# Designing a minibinder against a DUF177 protein

The target is a DUF177 domain-containing protein from Campylobacterales.

Target sequence: MKIEFRKLPTVKKDFSTSLLSVKFEGTFCKISSTLAKFETTLRGTIECACCRCSETDTLDLDETFDFLVSDRVHKNEESEDLIIELNNDIIDFDEIIQSEVASFQSEYYLCDTCKENNEDFEKEF

Starting binder sequence: RRRERNRLRRIIRRIAYRLIRYAKLGEEGRREAISRIRSIVSRIKDPEARARVEKLVRIILARQ

Co-folded model of the target and the binder:
Amino acid sequence: MKIEFRKLPTVKKDFSTSLLSVKFEGTFCKISSTLAKFETTLRGTIECACCRCSETDTLDLDETFDFLVSDRVHKNEESEDLIIELNNDIIDFDEIIQSEVASFQSEYYLCDTCKENNEDFEKEF
Amino acid sequence: RRRERNRLRRIIRRIAYRLIRYAKLGEEGRREAISRIRSIVSRIKDPEARARVEKLVRIILARQ
Repeated sequence: MKIEFRKLPTVKKDFSTSLLSVKFEGTFCKISSTLAKFETTLRGTIECACCRCSETDTLDLDETFDFLVSDRVHKNEESEDLIIELNNDIIDFDEIIQSEVASFQSEYYLCDTCKENNEDFEKEF
Repeated sequence: RRRERNRLRRIIRRIAYRLIRYAKLGEEGRREAISRIRSIVSRIKDPEARARVEKLVRIILARQ
């Protein structure tokens, strides 16, 4: 599913799409000439690999997150919000799903067996 | 510390999105993306954060 940034409405519009056994739903709207707000959920299952034994497992996702989309480059190191910068006026929802799934897949994960054998492996940040 | 974990998560999401888009740019675009990400990774001092970014890179680029 693809939408042109210039054609985004200023009134919230519902969307629902899916990829990789994951459903991506929520609302979007323009909040300025250069910014759009997405309020979304990501639900479904993804594959993950145990960091210790590398066995493939599945992880259930039920996540809510917001982000901004911009047609411009922003230096926004002080913002609490994620800003996705476009380079071609196109919002590709499949790319967003793929990136969020990869982000979750990158998290440190131990399967149940490896958790039982783990003495004190976690660190506080 | 919860705030630091949330900031790391936002950084990871931004990197992931950029990698997905770079992976579509063909061989030269991919090479450029890898170079930029390696530079970012070299500046990460926390070994767990660095490992997470390296795993992210493998996940996204192995699909290619």

All structures and outcomes here are computed predictions that have not been tested by experiment.

## Design 1: L8I, Y22K, R36Q

Engineered into the starting binder, L8I, Y22K and R36Q are predicted to preserve binding. Positions 8 and 22 lie in helix 1 and position 36 in helix 2, and none makes steady contact with the target before or after the change. The starting binder remains the working design.

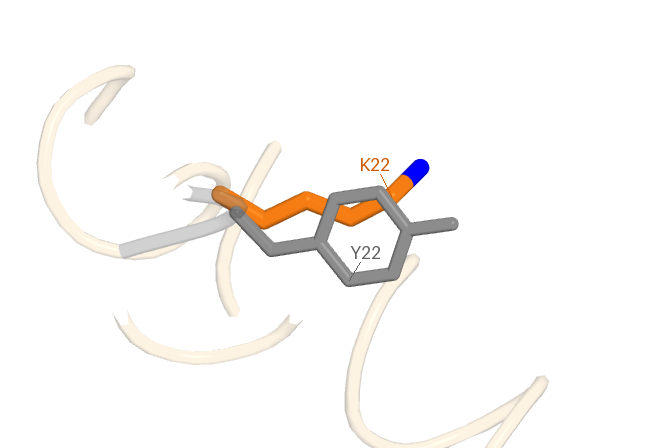
Y22K, with the old side chain gray and the new one orange; target residues, blue in close-ups, are too distant to appear here. Each close-up shows one of several predicted models, with close polar atoms joined by dashes; the text goes by what most predictions agree on, which may be fewer bonds.

## Design 2: R18Y, D46W, E48V

In terms of binding, the R18Y, D46W, E48V variant is modelled as essentially unchanged. Binder Y18 hydrogen-bonds to target E85, which the arginine only grazes, while positions 46 and 48 stay off the interface. Salt bridges also appear from binder R36 and R43 to target E85 and E77, respectively. The extra contacts bring no evident benefit, and the changes are dropped.

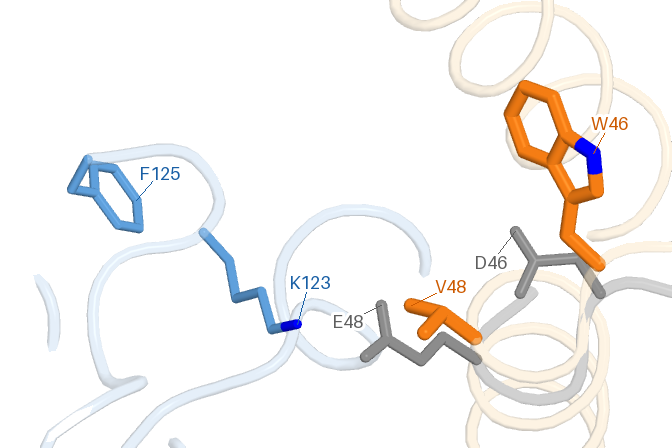
E48V and D46W, with target K123 and F125.

## Design 3: R13T, Y17F, R52W

The predicted effect of R13T, Y17F and R52W on binding is strongly detrimental. In the working design, R13 and R52 pair with target E100 and E107, respectively, and Y17 rests on target I84 and S99. The variant cannot be placed reliably on the target and is discarded. Losing the charge pairs is a plausible cause, but no change is tested alone.

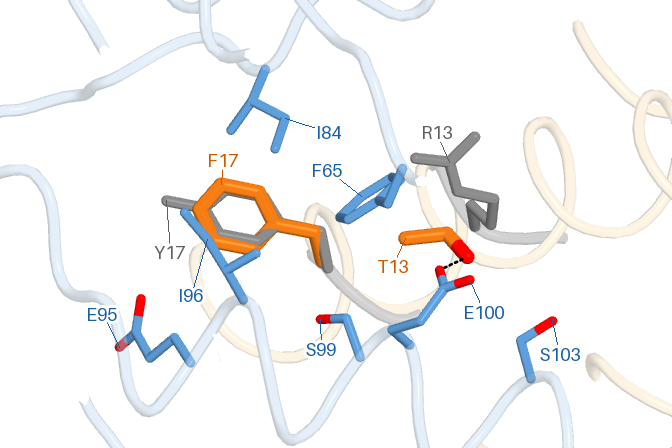
R13T and Y17F, with target residues including F65, I84, S99 and E100.

## Design 4: R10K, Y17L, K55R

R10K, Y17L and K55R in the binder are expected to raise affinity. In helix 1, position 10 moves its hydrogen bond from the backbone of target E80 to that of S79, and L17 touches target E95 as well as I84 and S99. In helix 3, R55 gives up the lysine's bonds to the target backbone at Q105 and E107, bonds at S106 instead, and lies against target C51 and Y108. Its broad guanidinium group may suit that patch, though the credit belongs to the set. This becomes the working design.

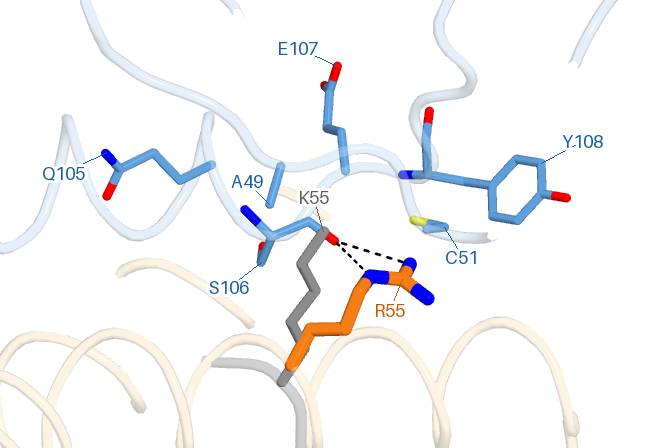
K55R, with target residues including C51, S106 and Y108.

## Design 5: R2P, K24R, E27P

Compared with the working design, the binder carrying R2P, K24R and E27P shows a gain in predicted affinity. Binder R24 keeps the lysine's salt bridges to target D92 and E95, and neither proline engages the target, so the contacts do not explain the gain. Proline near the start of a helix may help set the backbone. All three changes are kept.

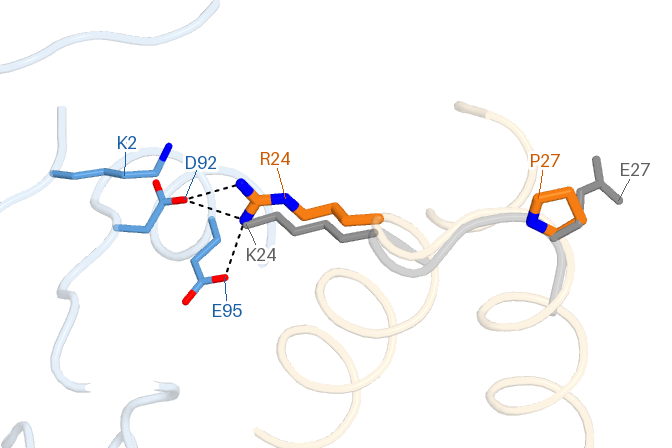
K24R and E27P, with target K2, D92 and E95.

## Design 6: R30L

Introduced into the working design, R30L is predicted to tighten binding. Neither side chain at this helix 2 position has a lasting target contact, but binder R63 gains a hydrogen bond to the backbone of target Q98. The benefit is presumably indirect, perhaps through the way the binder's helices settle together. L30 is carried forward.

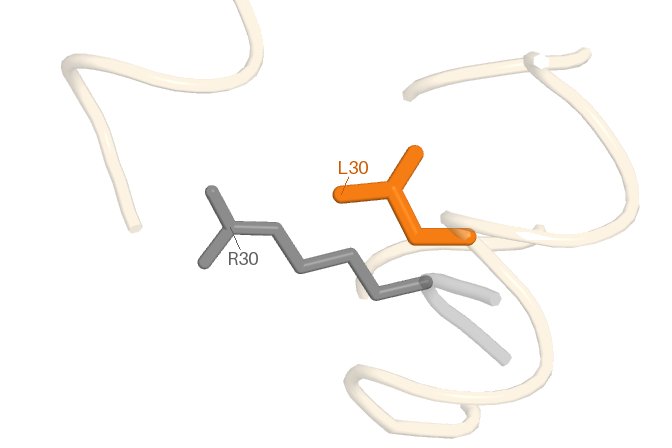
R30L, with no target residue near enough to draw.

## Design 7: R24H, R55Q, I60Y

The R24H, R55Q, I60Y variant is severely impaired in modelled binding, and no dependable complex emerges. Mostly neutral histidine is probably a poor partner for target D92 and E95, glutamine may fall short of target C51 and Y108, and tyrosine may crowd target A102, which binder I60 only brushes. These possibilities cannot be separated, and the working design stands.

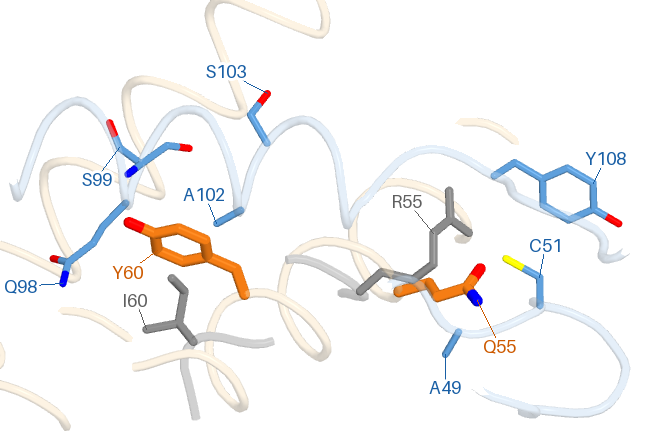
R55Q and I60Y laid onto the earlier design's pose, with target residues including C51, A102 and Y108.

## Design 8: I20V, D46S, V57I

The computed effect of I20V, D46S and V57I on binding is favorable. In helix 1, V20 retains isoleucine's contacts with target Q98 and S99 and adds E95, although binder R14 leaves target L82. Binder positions 46 and 57 remain outside the interface. The smaller valine may fit the target helix more snugly, but its contribution is not isolated. All three changes join the working design.

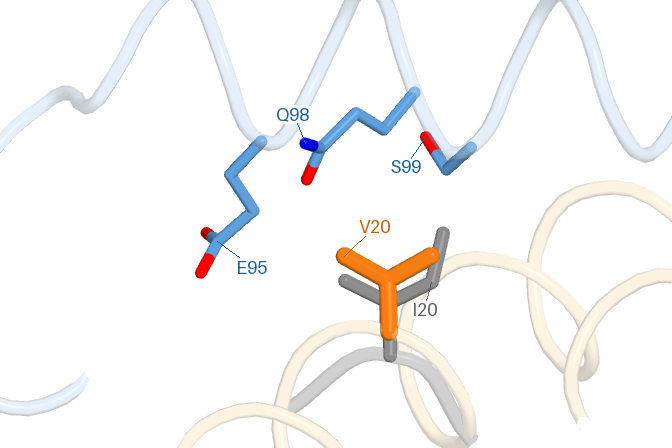
I20V, with target E95, Q98 and S99.

## Design 9: R5M, R13Q, R55Q

R5M, R13Q and R55Q in the binder are expected to lower affinity sharply. Binder Q13 replaces the salt bridge to target E100 with a hydrogen bond and no longer reaches F65. Binder Q55 exchanges target C51 and Y108 for Y109, position 5 stays clear, and the binder shifts on the target. Glutamine may lack the reach and charge these sites favor. Nothing is kept.

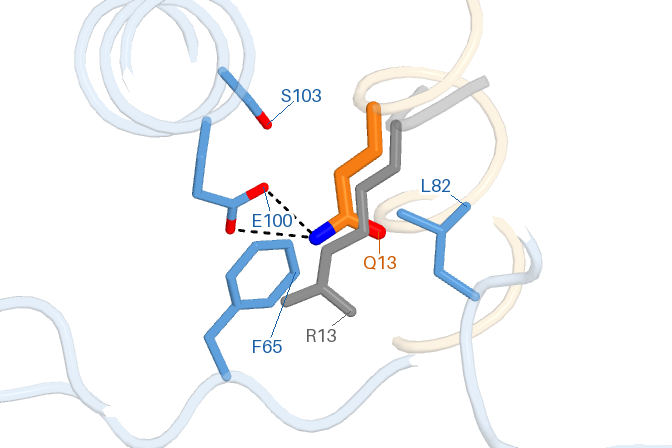
R13Q, with target F65, L82, E100 and S103.

## Design 10: R13Y, V20M, R55K

Relative to the working design, the binder with R13Y, V20M and R55K shows a large loss of predicted affinity. Binder Y13 keeps the arginine's neighbors and adds target I84, S99 and a backbone hydrogen bond at I96, but cannot form the salt bridge with E100. Binder M20 loses target E95 and S99, and binder K55 loses target Y108. The broader packing at position 13 apparently fails to offset these losses, and the variant is set aside.

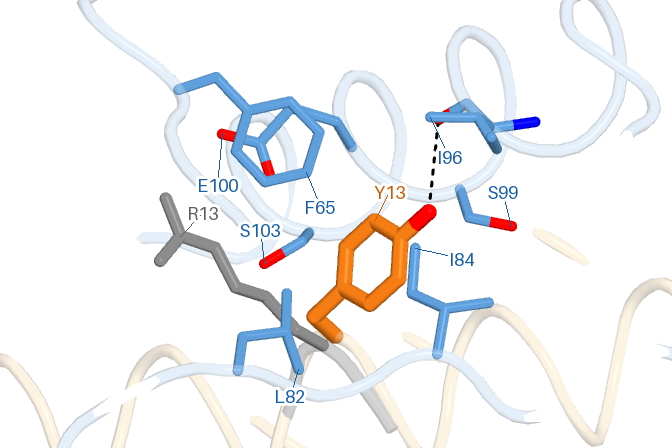
R13Y, with target residues including F65, I84, I96 and E100.

## Design 11: R13D

Built into the working design, R13D is predicted to loosen binding greatly, leaving no trustworthy bound arrangement. The arginine lies along target F65 and L82 and pairs with E100, whereas aspartate is short and would probably repel that glutamate. This lone change shows that position 13 matters in its own right, though it does not separate length from charge. R13 stays.

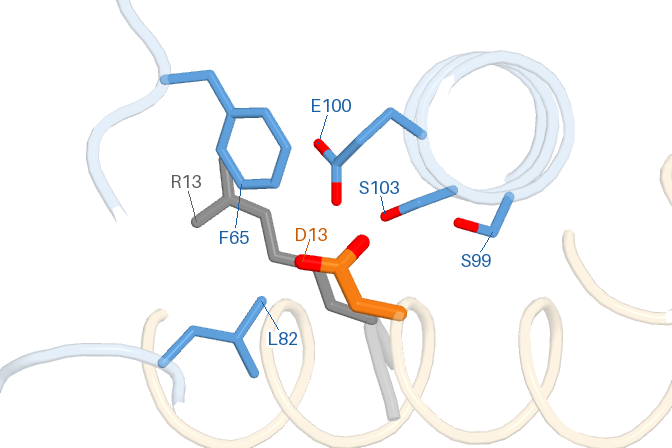
R13D laid onto the earlier design's pose, with target residues including F65, L82 and E100.

## Design 12: R13L, L17Y, R55I

In modelled binding, the R13L, L17Y, R55I variant is heavily impaired. Binder L13 still meets target F65 and L82 but offers E100 no charge, suggesting that hydrophobic contact alone is insufficient. Binder Y17, the starting residue, trades target E95 for I96, while binder I55 touches only target S106. The changes are rejected.

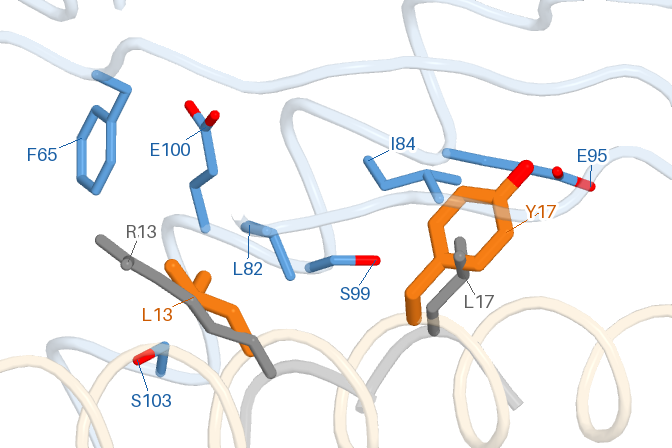
R13L and L17Y, with target residues including F65, L82, I84 and E100.

## Design 13: R14H, R21A, R55W

The effect of R14H, R21A and R55W on binding is predicted to be very unfavorable. Helix 1 loses the salt bridges from R14 to target E77 and from R21 to target E95, along with a hydrogen bond to the backbone of target E85. Binder W55 finds target A49 but leaves C51 and Y108. Less positive charge against this acidic surface probably contributes, and the arginines are retained.

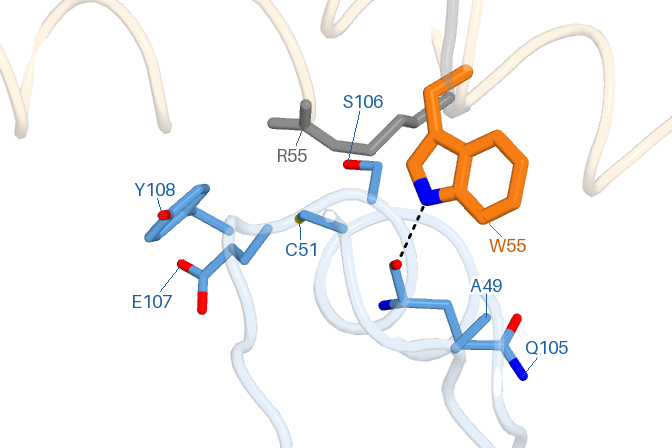
R55W, with target residues including A49, C51, S106 and Y108.

## Design 14: K10Y

K10Y in the binder is expected to leave affinity about intact. The lysine bonds to the backbone of target S79 and leans on L82, whereas tyrosine only skims the target loop from E80 to L82. The lysine's contacts therefore seem dispensable, but with nothing gained, K10 stays.

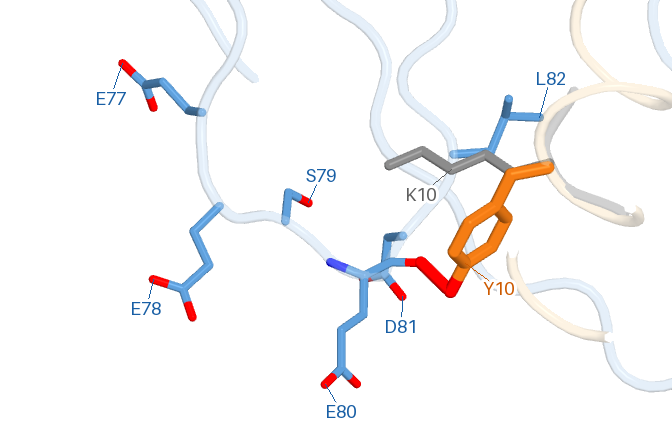
K10Y, with target residues E77 through L82.

## Design 15: R14V, R21Y, L56Y

Against the working design, the binder bearing R14V, R21Y and L56Y shows a steep fall in computed affinity, and its placement becomes uncertain. As in design 13, the arginines that pair with target E77 and E95 are removed. Tyrosine may also be too bulky where binder L56 fits against target A102 and S106. None of the changes is adopted.

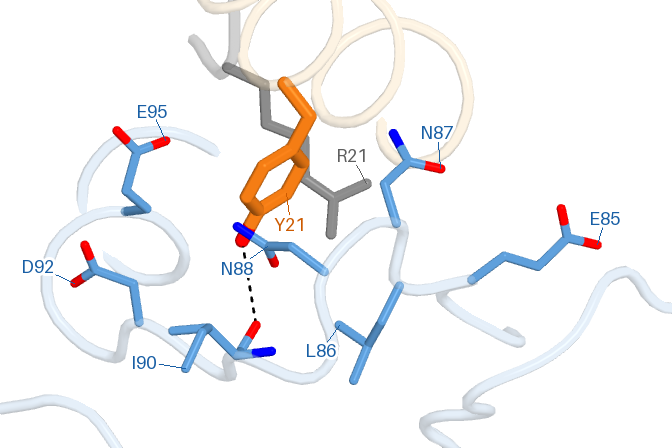
R21Y, with target residues including E85, N87, D92 and E95.

## Design 16: R5K, R55T, R63H

Placed in the working design, R5K, R55T and R63H are predicted to weaken binding greatly. Binder T55 keeps only its packing against target S106, and binder H63 lacks the arginine's hydrogen bonds to target Q105 and the Q98 backbone. Since position 5 stays off the interface, the shorter helix 3 side chains are the likelier cause. The variant is dropped.

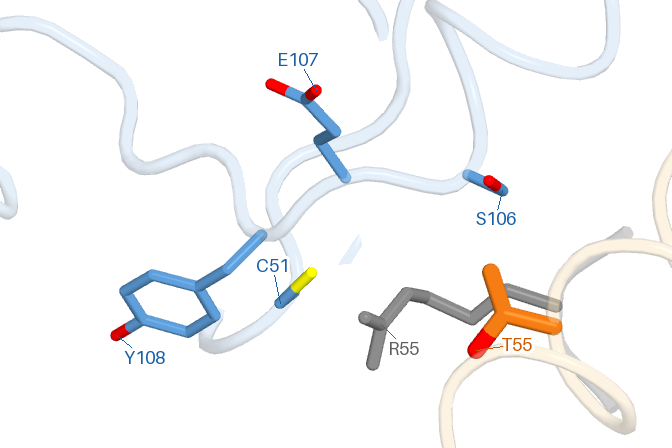
R55T, with target C51, S106, E107 and Y108.

## Design 17: K10R

As for binding, the K10R variant is predicted to be about unchanged. Restoring the starting arginine moves the hydrogen bond from the backbone of target S79 back to E80. This suggests that position 10 is tolerant and that the gain in design 4 owes more to Y17L, K55R or both. The working design keeps K10.

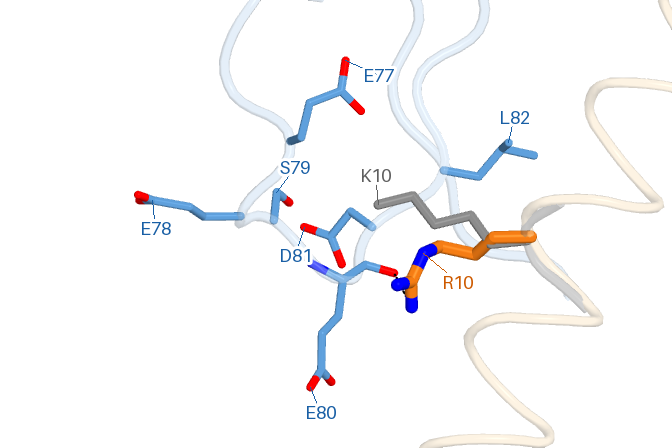
K10R, with target residues E77 through L82.

## Design 18: R13N, R14E, R55F

The modelled effect of R13N, R14E and R55F on binding is highly detrimental. Binder N13 hydrogen-bonds to target E100 and S103 but loses F65 and the salt bridge. Binder E14 cannot pair with target E77, and binder F55 loses target Y108 and the backbone bond at S106. Binder R9 now pairs with target E100, as in design 10, apparently without compensating. The changes are discarded.

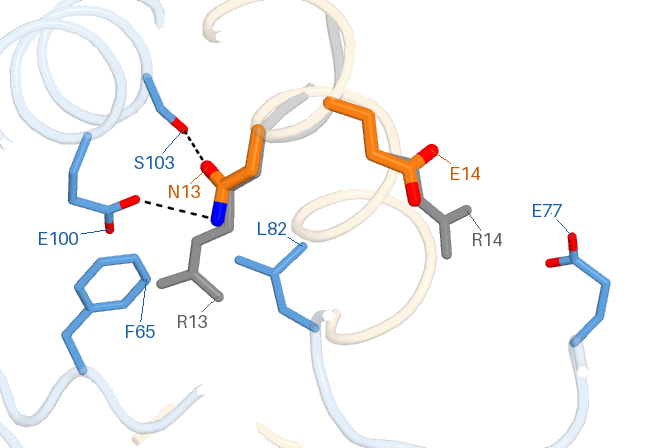
R13N and R14E, with target F65, E77, L82, E100 and S103.

## What this target wants from a binder

Design 8 is the best overall and is predicted to bind far better than the starting binder. It carries R2P, R10K, Y17L, I20V, K24R, E27P, R30L, D46S, K55R and V57I.

Final sequence: RPRERNRLRKIIRRIALRLVRYARLGPEGLREAISRIRSIVSRIKSPEARARVERLIRIILARQ

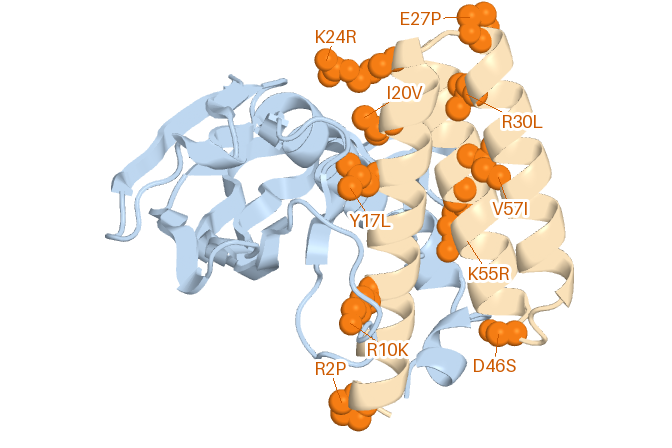
The final complex, with the target pale blue, the binder pale orange and side chains that differ from the start as orange spheres.

The predictions favor a positively charged helix 1 facing the target's acidic residues. The clearest case is binder R13, which combines packing against target F65 and L82 with a salt bridge to E100; every design that replaces it fares much worse. Binder R14, R21 and R24 pair with target E77, E95 and D92, respectively, although R24 also lies near the like charge of target K2. Compact nonpolar residues at binder positions 16, 17 and 20 cover the target helix around S99.

In helix 3, the predictions favor long hydrogen-bond donors at positions 52, 55 and 63, all arginine here, with aliphatic L56 and I59 against target A102 and S106. Support for these positions comes from contacts and combined changes, so it is less direct. Away from the interface, leucine is favored over arginine at binder position 30, while position 10 accepts lysine, arginine or tyrosine beside the target loop.

The predictions disfavor an acidic or neutral residue at binder position 13, the removal of other interface arginines in combination, and sets of changes that add bulk at positions 20, 56 or 60.